# Nanobody substitutions against an Oceanobacillus GRAM domain-containing protein

The target is a GRAM domain-containing protein from the bacterium Oceanobacillus, and the chain used may be one domain of it. The binder is a nanobody, a single antibody domain that makes contact largely through its loops (CDRs), with CDR3 usually the most variable. Structures and outcomes here were all computed; nothing was measured, so each verdict on binding is a prediction.

Target sequence: MSEHIIKKGKANLWKGYEAAGGTLFLSETELTHRPHAVNIQSGVISIGLDEIEQVEATANKLLFIPIPNGLTVTLRNGERYQFVVFGRRKWIDEIEYTIKNFV

Starting nanobody: EVQLQASGGGFVQPGGSLRLSCAASGATSGLSVMGWFRQAPGKEREFVSAISLDDGEKHYYADSVKGRFTISRDNSKNTVYLQMNSLRAEDTATYYCAWYALDPSGFIDSYWGQGTQVTVSS

Folding the sequences together gives this model.
Amino acid sequence: MSEHIIKKGKANLWKGYEAAGGTLFLSETELTHRPHAVNIQSGVISIGLDEIEQVEATANKLLFIPIPNGLTVTLRNGERYQFVVFGRRKWIDEIEYTIKNFV
Amino acid sequence: EVQLQASGGGFVQPGGSLRLSCAASGATSGLSVMGWFRQAPGKEREFVSAISLDDGEKHYYADSVKGRFTISRDNSKNTVYLQMNSLRAEDTATYYCAWYALDPSGFIDSYWGQGTQVTVSS
């Protein structure tokens, strides 16, 4: 467990048609989503900041439902993680700053 | 806080019919969408049908089921139905119901029921 939490906040993580409610944590080395419910198939997801290629605001849809406040993290291996957060610009800025200064 | 109970699966011959039910209980006010999804072994879960629970009730269908499946609801029981007619072998799957709720902060959470097995075989 990292003791150096730079930012945390409420976040959905979308995987296919499933939304996992939880908390997104930014540390000096990782971006971690911890779901609130123990029965979420994904469980805890940790992304090393050194694995991140891009973080961007995205306009997403699930079927016919617009998903506002989308923030997509794309990894160097091509994997993509779709989050919904409050204050996505501030999240993007903080993640990019942390990568630049600690990775 | 929302619990979903799915039922109505079974074994049926090609051309047959089944009716699935999904009952929602718990904190159900403010609900937006209920839907049906299916997953066959070795395949990704796919969308089947959905019904909006908001004003102007809307029905949605995957292309593969249009004309054969009908989604409907019973407002008094917070229950959504999927009538499946003209069933084919490729409809064989575990069927899951899901409920998408908009919370006051604008986040959309999903809640999932236990699957019910549908098997279409000669």
């Amino acid at each position: 467990m990292s003791e150096h939490i730079i930012k945390k906040g409420k976040a959905n993580l979308w995987k296919g048609y499933e939304a996992a409610g939880g908390t997104l944590f930014l540390s000096e080395t990782e971006l971690t989503h911890r779901p609130h419910a123990v029965n979420i198939q994904s469980g805890v997801i940790s992304i090393g900041l050194d694995e991140i290629e891009q973080v961007e605001a995205t306009a997403n849809k699930l079927l016919f439902i617009p998903i506002p406040n989308g923030l997509t993290v794309t990894l160097r291996n091509g994997e993509r993680y779709q989050f919904v957060v409050f204050g996505r610009r501030k999240w993007i800025d903080e993640i990019e700053y942390t990568i630049k200064n600690f990775v | 806080e929302v619990q979903l109970q799915a039922s109505g699966g079974g074994f049926v011959q090609p051309g047959g019919s089944l009716r699935l039910s999904c009952a929602a209980s718990g904190a159900t006010s403010g609900l937006s969408v209920m839907g049906w999804f299916r997953q066959a072994p070795g395949k990704e879960r796919e969308f089947v049908s959905a019904i909006s629970l908001d004003d102007g009730e809307k029905h949605y269908y995957a292309d593969s089921v249009k004309g054969r499946f009908t989604i409907s609801r019973d407002n008094s029981k917070n229950t959504v139905y999927l009538q499946m007619n003209s069933l084919r072998a490729e409809d064989t799957a575990t069927y899951y119901c899901a409920w998408y709720a908009l919370d006051p902060s604008g986040f959309i959470d999903s809640y999932w029921g236990q699957g019910t097995q549908v098997t279409v075989s000669s």

Both chains are numbered sequentially as shown, not by an antibody scheme.

The site on the target mixes strand residues, including Lys10, Ala11, Asn12, Trp14, Lys15, Glu18 and Ala19, with loop residues such as Tyr17, Phe64, Ile65, Ile67 and Phe86. It is therefore greasy and aromatic in places, with positive charge at Lys10 and Lys15 and negative charge at Glu18. In the starting model, the binder's CDR3 lay across much of it: Tyr100 packed on Trp14, Leu62 and Ile65, Phe107 packed around Lys10 and Val84, and Asp103 formed a salt bridge with Lys10. Framework residues Phe37, Phe47 and Trp112 packed on Tyr17.

## 1. Tyr100Phe with Ile108Thr

The first candidate changed two CDR3 residues of the starting design, Tyr100Phe and Ile108Thr. It is predicted to impair binding, so the starting design stayed the running best. Tyr100 had packed on the target's Trp14, Leu62 and Ile65, and its side chain had hydrogen-bonded to the backbone of Tyr17. Ile108 had packed on Trp14, with a backbone hydrogen bond to Asn12. The new model gave no reliable placement for either replacement. A likely reason is that Phe100 has no hydroxyl to keep the Tyr17 bond, though Thr108 may also have contributed.

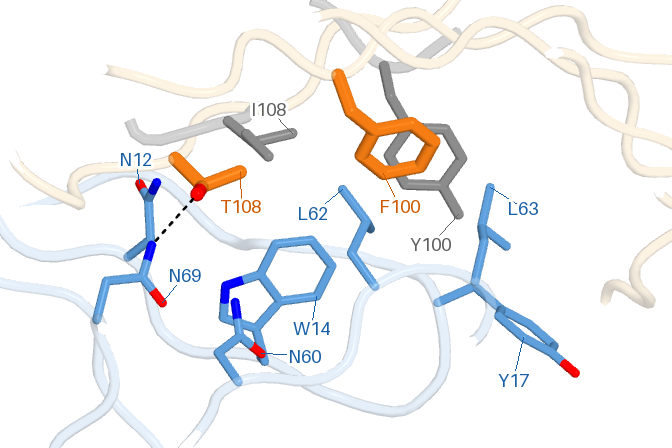
Tyr100Phe and Ile108Thr near target residues Trp14, Tyr17 and Leu62, with the old side chains gray, the new ones orange and the target's residues blue. The close-ups each come from a single predicted structure, whose polar contacts are dashed; only those that persist from model to model count as bonds in the text.

## 2. Tyr100Phe with Phe107Tyr

Here Tyr100Phe was paired with Phe107Tyr, also in CDR3. The pair is expected to hurt binding badly, and the running best did not change. Phe107 had packed on the target's Lys10, Ala11, Asn12, Val84, Val85 and Phe86, while Tyr100 held the contacts described above. Neither new side chain could be placed with confidence. One substitution removed a hydroxyl and the other added one, and the loss at 100 may have mattered more, but this pair cannot separate them.

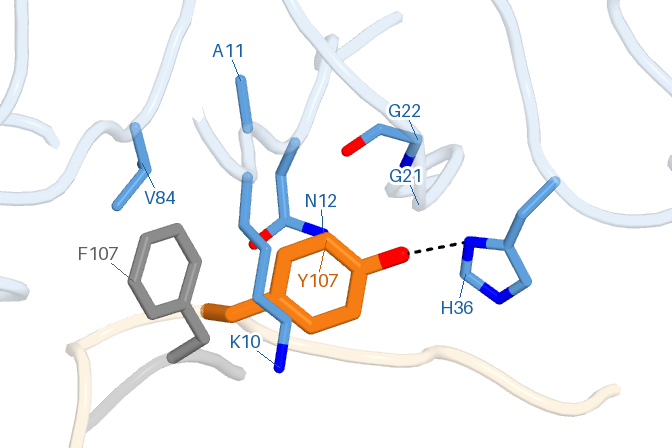
Phe107Tyr near target residues Lys10, Asn12, Gly22 and Val84.

## 3. Tyr100Asn with Ser105Arg

This candidate carried Tyr100Asn and Ser105Arg, both in CDR3. It is predicted to impair binding severely, and the starting design was retained. Ser105 had hydrogen-bonded to the target's Lys10, and Tyr100 had sat among Trp14, Leu62 and Ile65. The model offered no dependable position for Asn100 or Arg105. Asparagine lacks the aromatic ring that packed there, and arginine would bring positive charge towards a lysine; either could plausibly explain the drop.

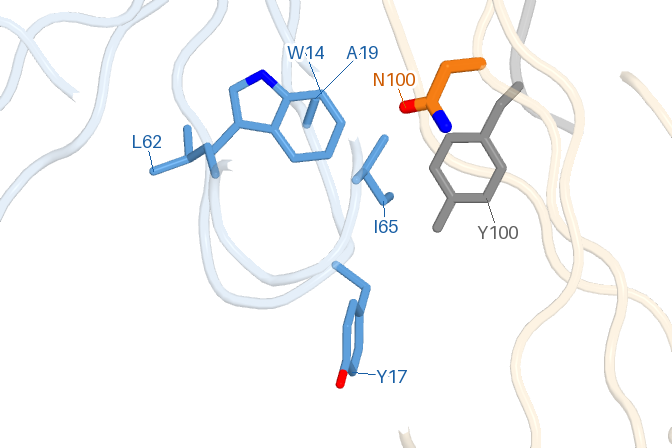
Tyr100Asn near target residues Trp14, Tyr17, Leu62 and Ile65.

## 4. Gly106Leu with Phe107Tyr

Two neighbouring CDR3 residues changed, Gly106Leu and Phe107Tyr. Predicted binding was essentially unchanged, and the running best stayed in place. Gly106 had made no steady contact, whereas Leu106 packed on the target's Phe86. Tyr107 kept Lys10 but exchanged its other neighbours for Gly21, Gly22 and His36. The whole pose shifted, bringing the binder's Phe37 and Phe47 onto Phe64 and Tyr60 onto Leu63. The new contacts probably did little more than offset those given up.

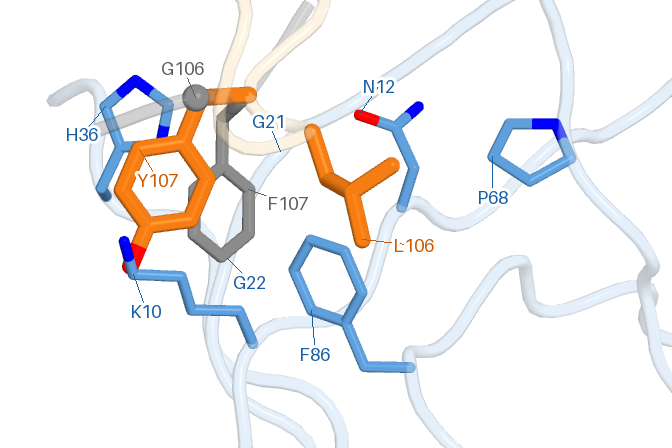
Gly106Leu and Phe107Tyr near target residues Lys10, Gly22, His36 and Phe86, with the old binder laid onto the new pose.

## 5. Tyr100Leu with Ser110Thr

Tyr100Leu was combined with Ser110Thr, towards the end of CDR3. The candidate is expected to hurt binding strongly, so it was not carried forward. The side chain of Ser110 had hydrogen-bonded to the backbone of the target's Ala19, and Tyr100 to that of Tyr17. Neither replacement settled into a trustworthy pose. Leucine is greasy but has neither ring nor hydroxyl, which probably counted against it; the share due to Thr110 is unknown.

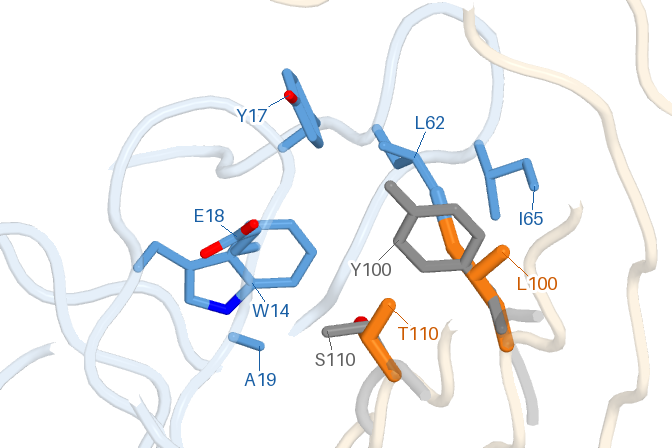
Tyr100Leu and Ser110Thr near target residues Trp14, Tyr17, Ala19 and Leu62.

## 6. Tyr100Lys with Phe107His

This time the CDR3 substitutions were Tyr100Lys and Phe107His. Together they are predicted to impair binding by a wide margin, and the running best held. They replaced two aromatic residues that had packed on Trp14, Leu62 and Ile65 (from 100) and on the Lys10 to Asn12 strand, Val84, Val85 and Phe86 (from 107). No confident arrangement emerged for either. A charged lysine is a poor substitute for an aromatic ring among greasy neighbours, which is a plausible part of the loss.

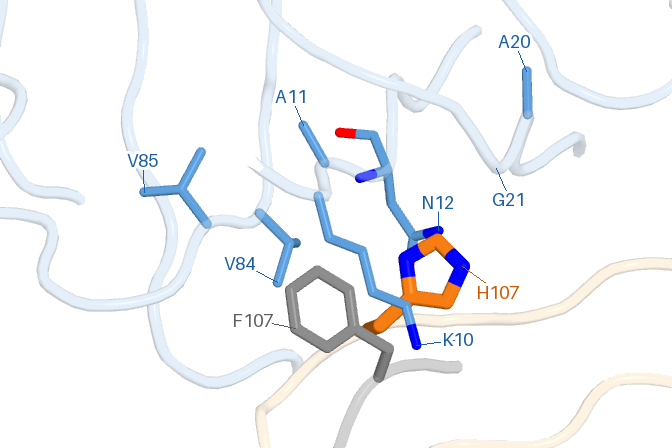
Phe107His near target residues Lys10, Asn12, Val84 and Val85, with the variant laid onto the earlier design's pose.

## 7. Leu102Ile with Ser110Met

Leu102Ile and Ser110Met, both in CDR3, made up this candidate. It is predicted to improve binding and became the running best. Leu102 had made no steady contact, but Ile102 packed on the target's Ile67. Ser110 gave up its hydrogen bond to the Ala19 backbone, and Met110 packed on Glu18 and Ala19 instead. The pose shifted, and the binder's framework gained salt bridges from Glu44 to Lys15 and from Arg45 to Glu18. In exchange, Val33 and Ala50 left Phe64, and Tyr100 left Trp14. The paired opposite charges probably helped, but the gain cannot be assigned to either substitution.

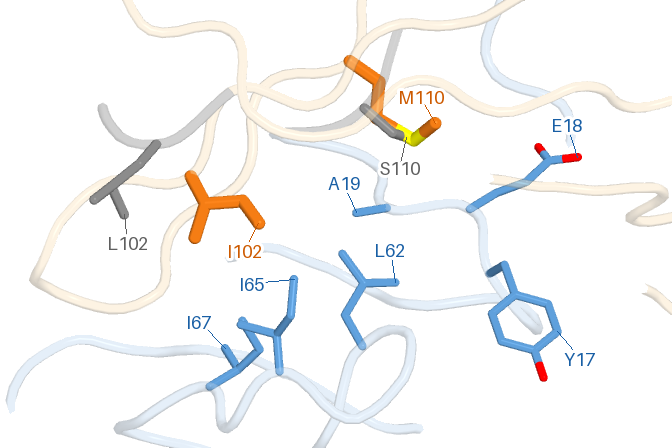
Leu102Ile and Ser110Met near target residues Glu18, Ala19 and Ile67.

## 8. Lys58Arg with Phe107Tyr

Built on that new running best, this candidate added Lys58Arg in CDR2 and Phe107Tyr in CDR3. It is expected to help binding, and it took over as the running best. Lys58 had made no steady contact, and Arg58 only grazed the target's Ile65. Tyr107 still packed on Lys10, Ala11 and Phe86, added Asn12 and Gly21, and hydrogen-bonded through its side chain to the backbone of Gly22. Arg45 lost a backbone hydrogen bond to Gln41. The added tyrosine hydroxyl is the likelier source of the gain, though the two changes were not tested apart.

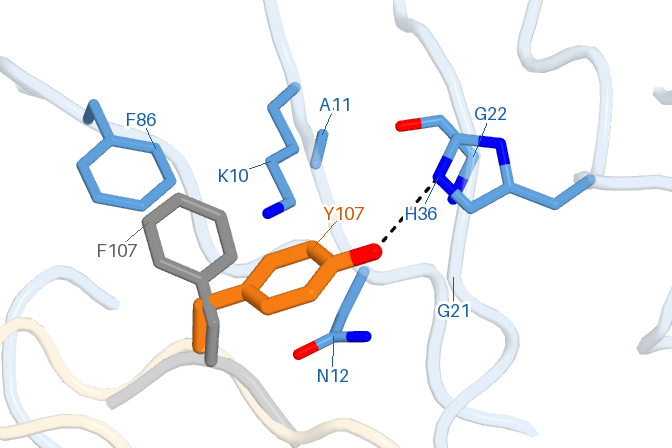
Phe107Tyr near target residues Lys10, Asn12, Gly22 and Phe86.

## 9. Tyr107Lys with Ile108Val

Adjacent CDR3 residues were replaced, Tyr107Lys and Ile108Val. The result is predicted to impair binding heavily, and the running best was kept. Tyr107 had contacted Lys10, Ala11, Asn12, Gly21 and Phe86 and bonded to Gly22, while Ile108 had packed on Trp14 and Ala19 with its backbone bonded to Asn12. Neither new residue was placed reliably. Lysine at 107 would face the target's Lys10, and like charges repel, so that is the natural suspect.

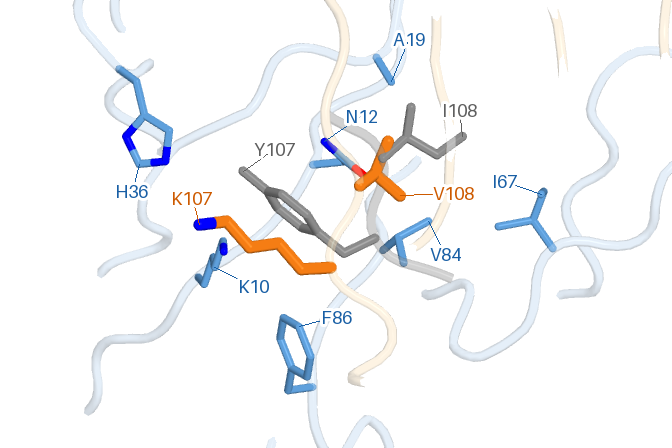
Tyr107Lys and Ile108Val near target residues Lys10, Asn12, Ala19 and Phe86, with the variant laid onto the earlier design's pose.

## 10. Tyr107Leu with Ile108Gly

The same two positions received Tyr107Leu and Ile108Gly. This candidate is expected to hurt binding, so the running best stood. Leu107 still packed on the target's Lys10, Ala11, Asn12 and Phe86, and reached Val84, but the hydrogen bond to Gly22 was gone. Gly108 kept the backbone bond to Asn12 yet lost the packing on Trp14 and Ala19. Ser52 picked up Phe64. The lost hydroxyl at 107 and the lost side chain at 108 both offer reasonable explanations.

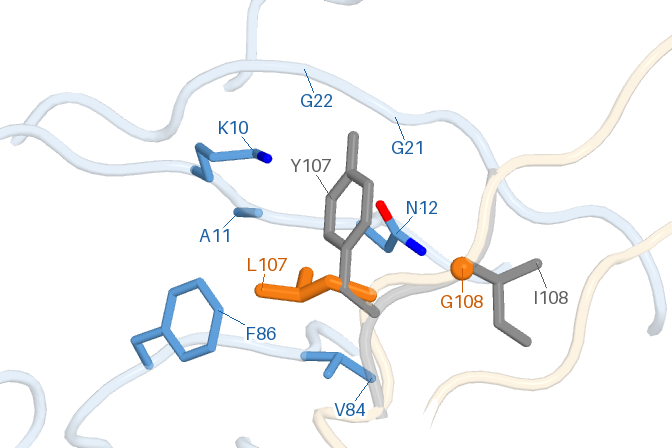
Tyr107Leu and Ile108Gly near target residues Lys10, Asn12, Gly22 and Val84.

## 11. Ile102Phe with Gly106His

Ile102Phe and Gly106His were introduced in CDR3. Binding is predicted to suffer greatly, and the candidate was dropped. Ile102 had packed on the target's Ile67, and Gly106 had lain lightly against Asn12, Ile67, Pro68 and Val84. The model could not settle either replacement. Both new side chains are much bulkier, so crowding is possible, but the contacts do not show it.

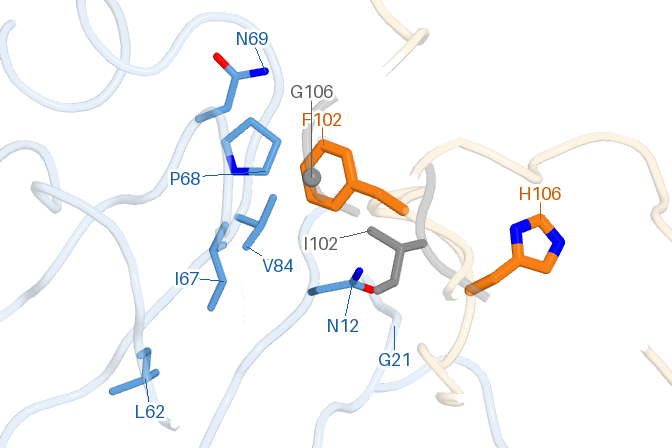
Ile102Phe and Gly106His near target residues Asn12, Ile67, Pro68 and Val84.

## 12. Tyr100Leu with Gly106Asn

Tyr100Leu was tried with Gly106Asn, both in CDR3. The pair is expected to hurt binding badly, leaving the running best untouched. In that design Tyr100 packed on Trp14 and Leu62 and bonded to the Tyr17 backbone, while Gly106 made only light contact. Confidence in the new pose was lacking at both sites. Leucine cannot supply tyrosine's hydrogen bond, a probable contributor alongside whatever Asn106 did.

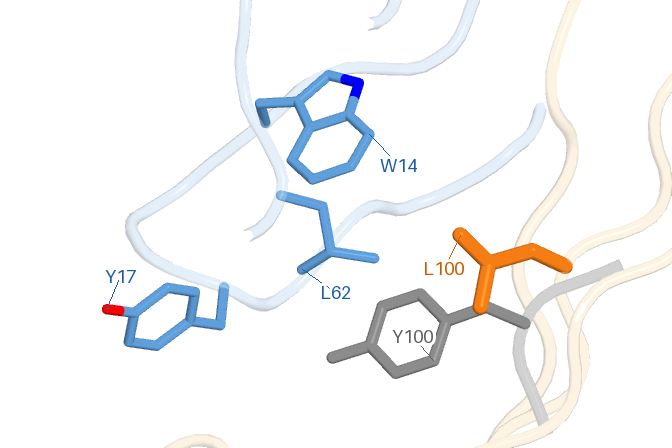
Tyr100Leu near target residues Trp14, Tyr17 and Leu62.

## 13. Tyr100Ala with Ile108Gln

This CDR3 pair was Tyr100Ala and Ile108Gln. It is predicted to impair binding severely, and the running best remained. Tyr100 had covered Trp14 and Leu62, and Ile108 had packed on Trp14 and Ala19. Neither Ala100 nor Gln108 was positioned with confidence. Alanine is far smaller than tyrosine and glutamine is polar where isoleucine was greasy, so poorer cover over Trp14 is a fair inference.

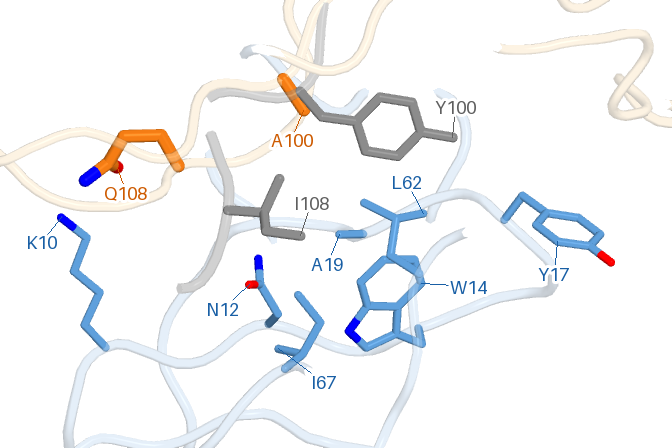
Tyr100Ala and Ile108Gln near target residues Asn12, Trp14, Tyr17 and Ala19, with the variant laid onto the earlier design's pose.

## 14. Ile102Leu with Tyr107Asn

Ile102Leu, which restored the starting residue, came with Tyr107Asn in CDR3. Together they are expected to hurt binding strongly, and the candidate was set aside. Ile102 had packed on the target's Ile67, and Tyr107 had held the Lys10 to Asn12 strand and the Gly22 backbone. Neither substitution gave a dependable pose. Asparagine is smaller than tyrosine and has no ring, which probably cost packing at 107.

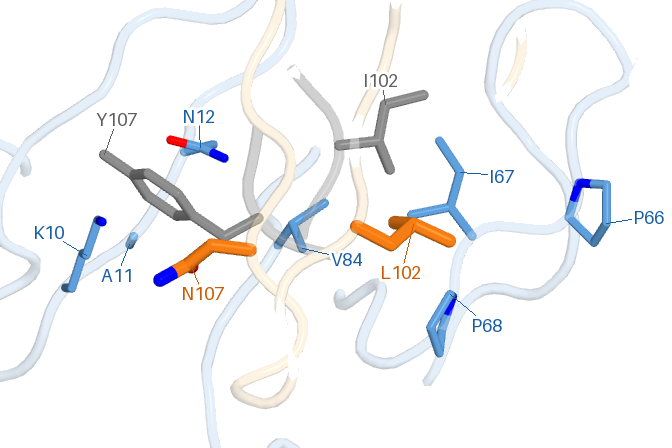
Ile102Leu and Tyr107Asn near target residues Lys10, Asn12, Ile67 and Val84.

## 15. Ser52Thr with Ile108Val

Ser52Thr in CDR2 was joined by Ile108Val in CDR3. The candidate is predicted to improve binding and became the running best. Neither Ser52 nor Thr52 made a steady contact with the target. Val108 kept everything Ile108 had, namely the backbone hydrogen bond to Asn12 and the packing on Trp14 and Ala19. The listed contacts therefore do not explain the gain.

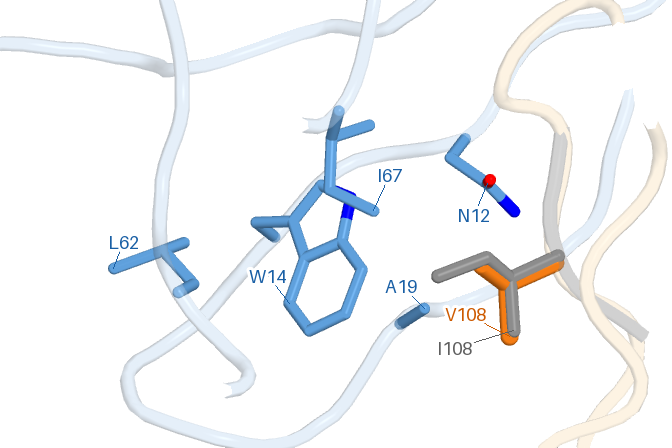
Ile108Val near target residues Asn12, Trp14 and Ala19.

## 16. Ala50Ile with Tyr107Gln

Ala50Ile in CDR2 and Tyr107Gln in CDR3 were added to the new running best. Binding is predicted to be impaired, so neither was kept. Ala50 had made no steady contact, while Ile50 packed on the target's Tyr17, Leu62 and Leu63. Gln107 kept Lys10 and hydrogen-bonded to Asn12 and the Val84 backbone, but lost the Gly22 bond and the packing on Ala11 and Gly21. Val33, Thr52 and Arg58 gained contacts with Leu62, Leu63 and Phe64 respectively, while Tyr60 left Phe64. Losing the aromatic ring at 107 may have outweighed these gains.

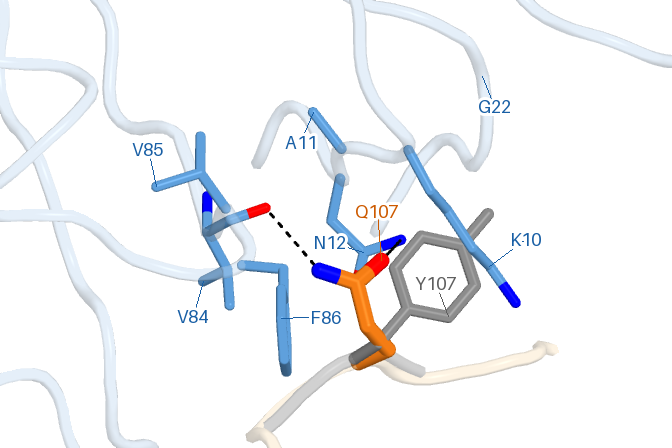
Tyr107Gln near target residues Lys10, Asn12, Gly22 and Val84.

## 17. Arg58Gln with Tyr107Arg

Arg58Gln in CDR2 accompanied Tyr107Arg in CDR3. This candidate is expected to hurt binding badly, and the running best was unchanged. Position 58 grazed the target's Phe64 both before and after. Arg107 packed on Lys10 and Phe86, but lost Ala11, Asn12, Gly21 and the bond to Gly22. It also placed its positive charge close to that of Lys10, and this repulsion is the likeliest cause.

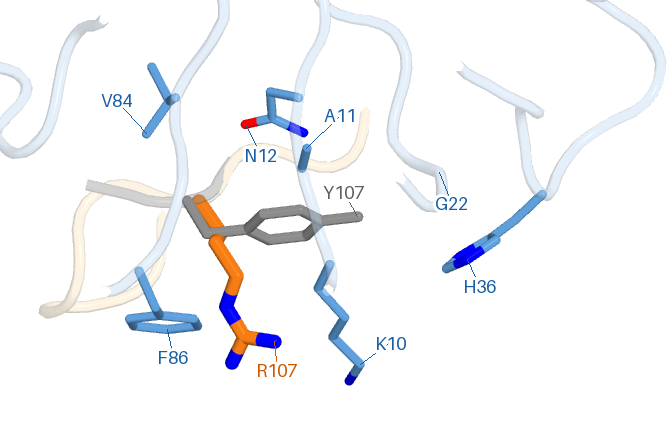
Tyr107Arg near target residues Lys10, Asn12, Gly22 and Phe86.

## The overall best

The best design was the candidate with Ser52Thr and Ile108Val, which also carried Lys58Arg, Leu102Ile, Phe107Tyr and Ser110Met. It is predicted to bind far better than the starting nanobody, with a confidently modelled interface.

Final nanobody: EVQLQASGGGFVQPGGSLRLSCAASGATSGLSVMGWFRQAPGKEREFVSAITLDDGERHYYADSVKGRFTISRDNSKNTVYLQMNSLRAEDTATYYCAWYAIDPSGYVDMYWGQGTQVTVSS

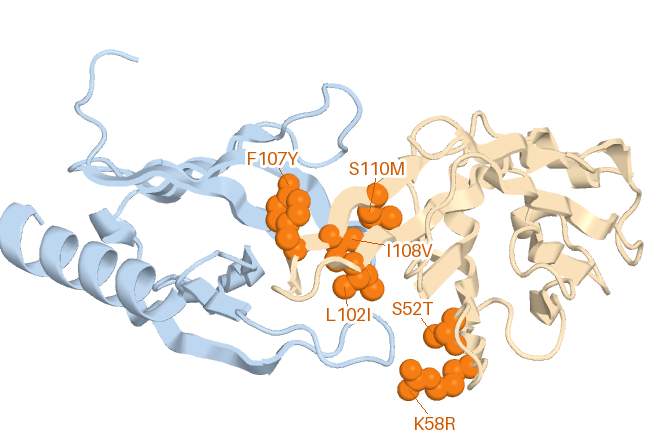
The whole final complex, with the target pale blue, the binder pale orange and the side chains that differ from the start shown as orange spheres.

## What this target wants from a binder

The predictions favor tyrosine at binder position 100, where it packs on Trp14 and hydrogen-bonds to the Tyr17 backbone. Phenylalanine, leucine, asparagine, lysine and alanine all appeared in losing candidates, though always beside another change.

At 107 they favor an aromatic side chain that can also hydrogen-bond. Tyrosine sits against Lys10, Ala11, Asn12 and Gly21 and reaches the Gly22 backbone. Phenylalanine served the earlier designs, but no other replacement there was in a winning pair. Added positive charge beside Lys10 looks especially unwise.

Position 108 suits a compact, greasy residue, isoleucine or valine, against Trp14 and Ala19; threonine, glycine and glutamine came out worse in their pairs. Met110 packs well on Glu18 and Ala19, and Ile102 came in with it, so their credit is shared. Glycine at 106 is a cautious choice: leucine was neutral, while histidine and asparagine sat in losing pairs.

In the framework, Glu44 and Arg45 pair with the target's Lys15 and Glu18, and Phe37, Phe47 and Trp112 pack around Tyr17 and Glu18; these are worth keeping, though none was varied. Finally, extra contacts alone are a weak guide: Ala50Ile brought several in a losing pair, whereas Ser52Thr with Ile108Val improved the prediction without adding any at either position.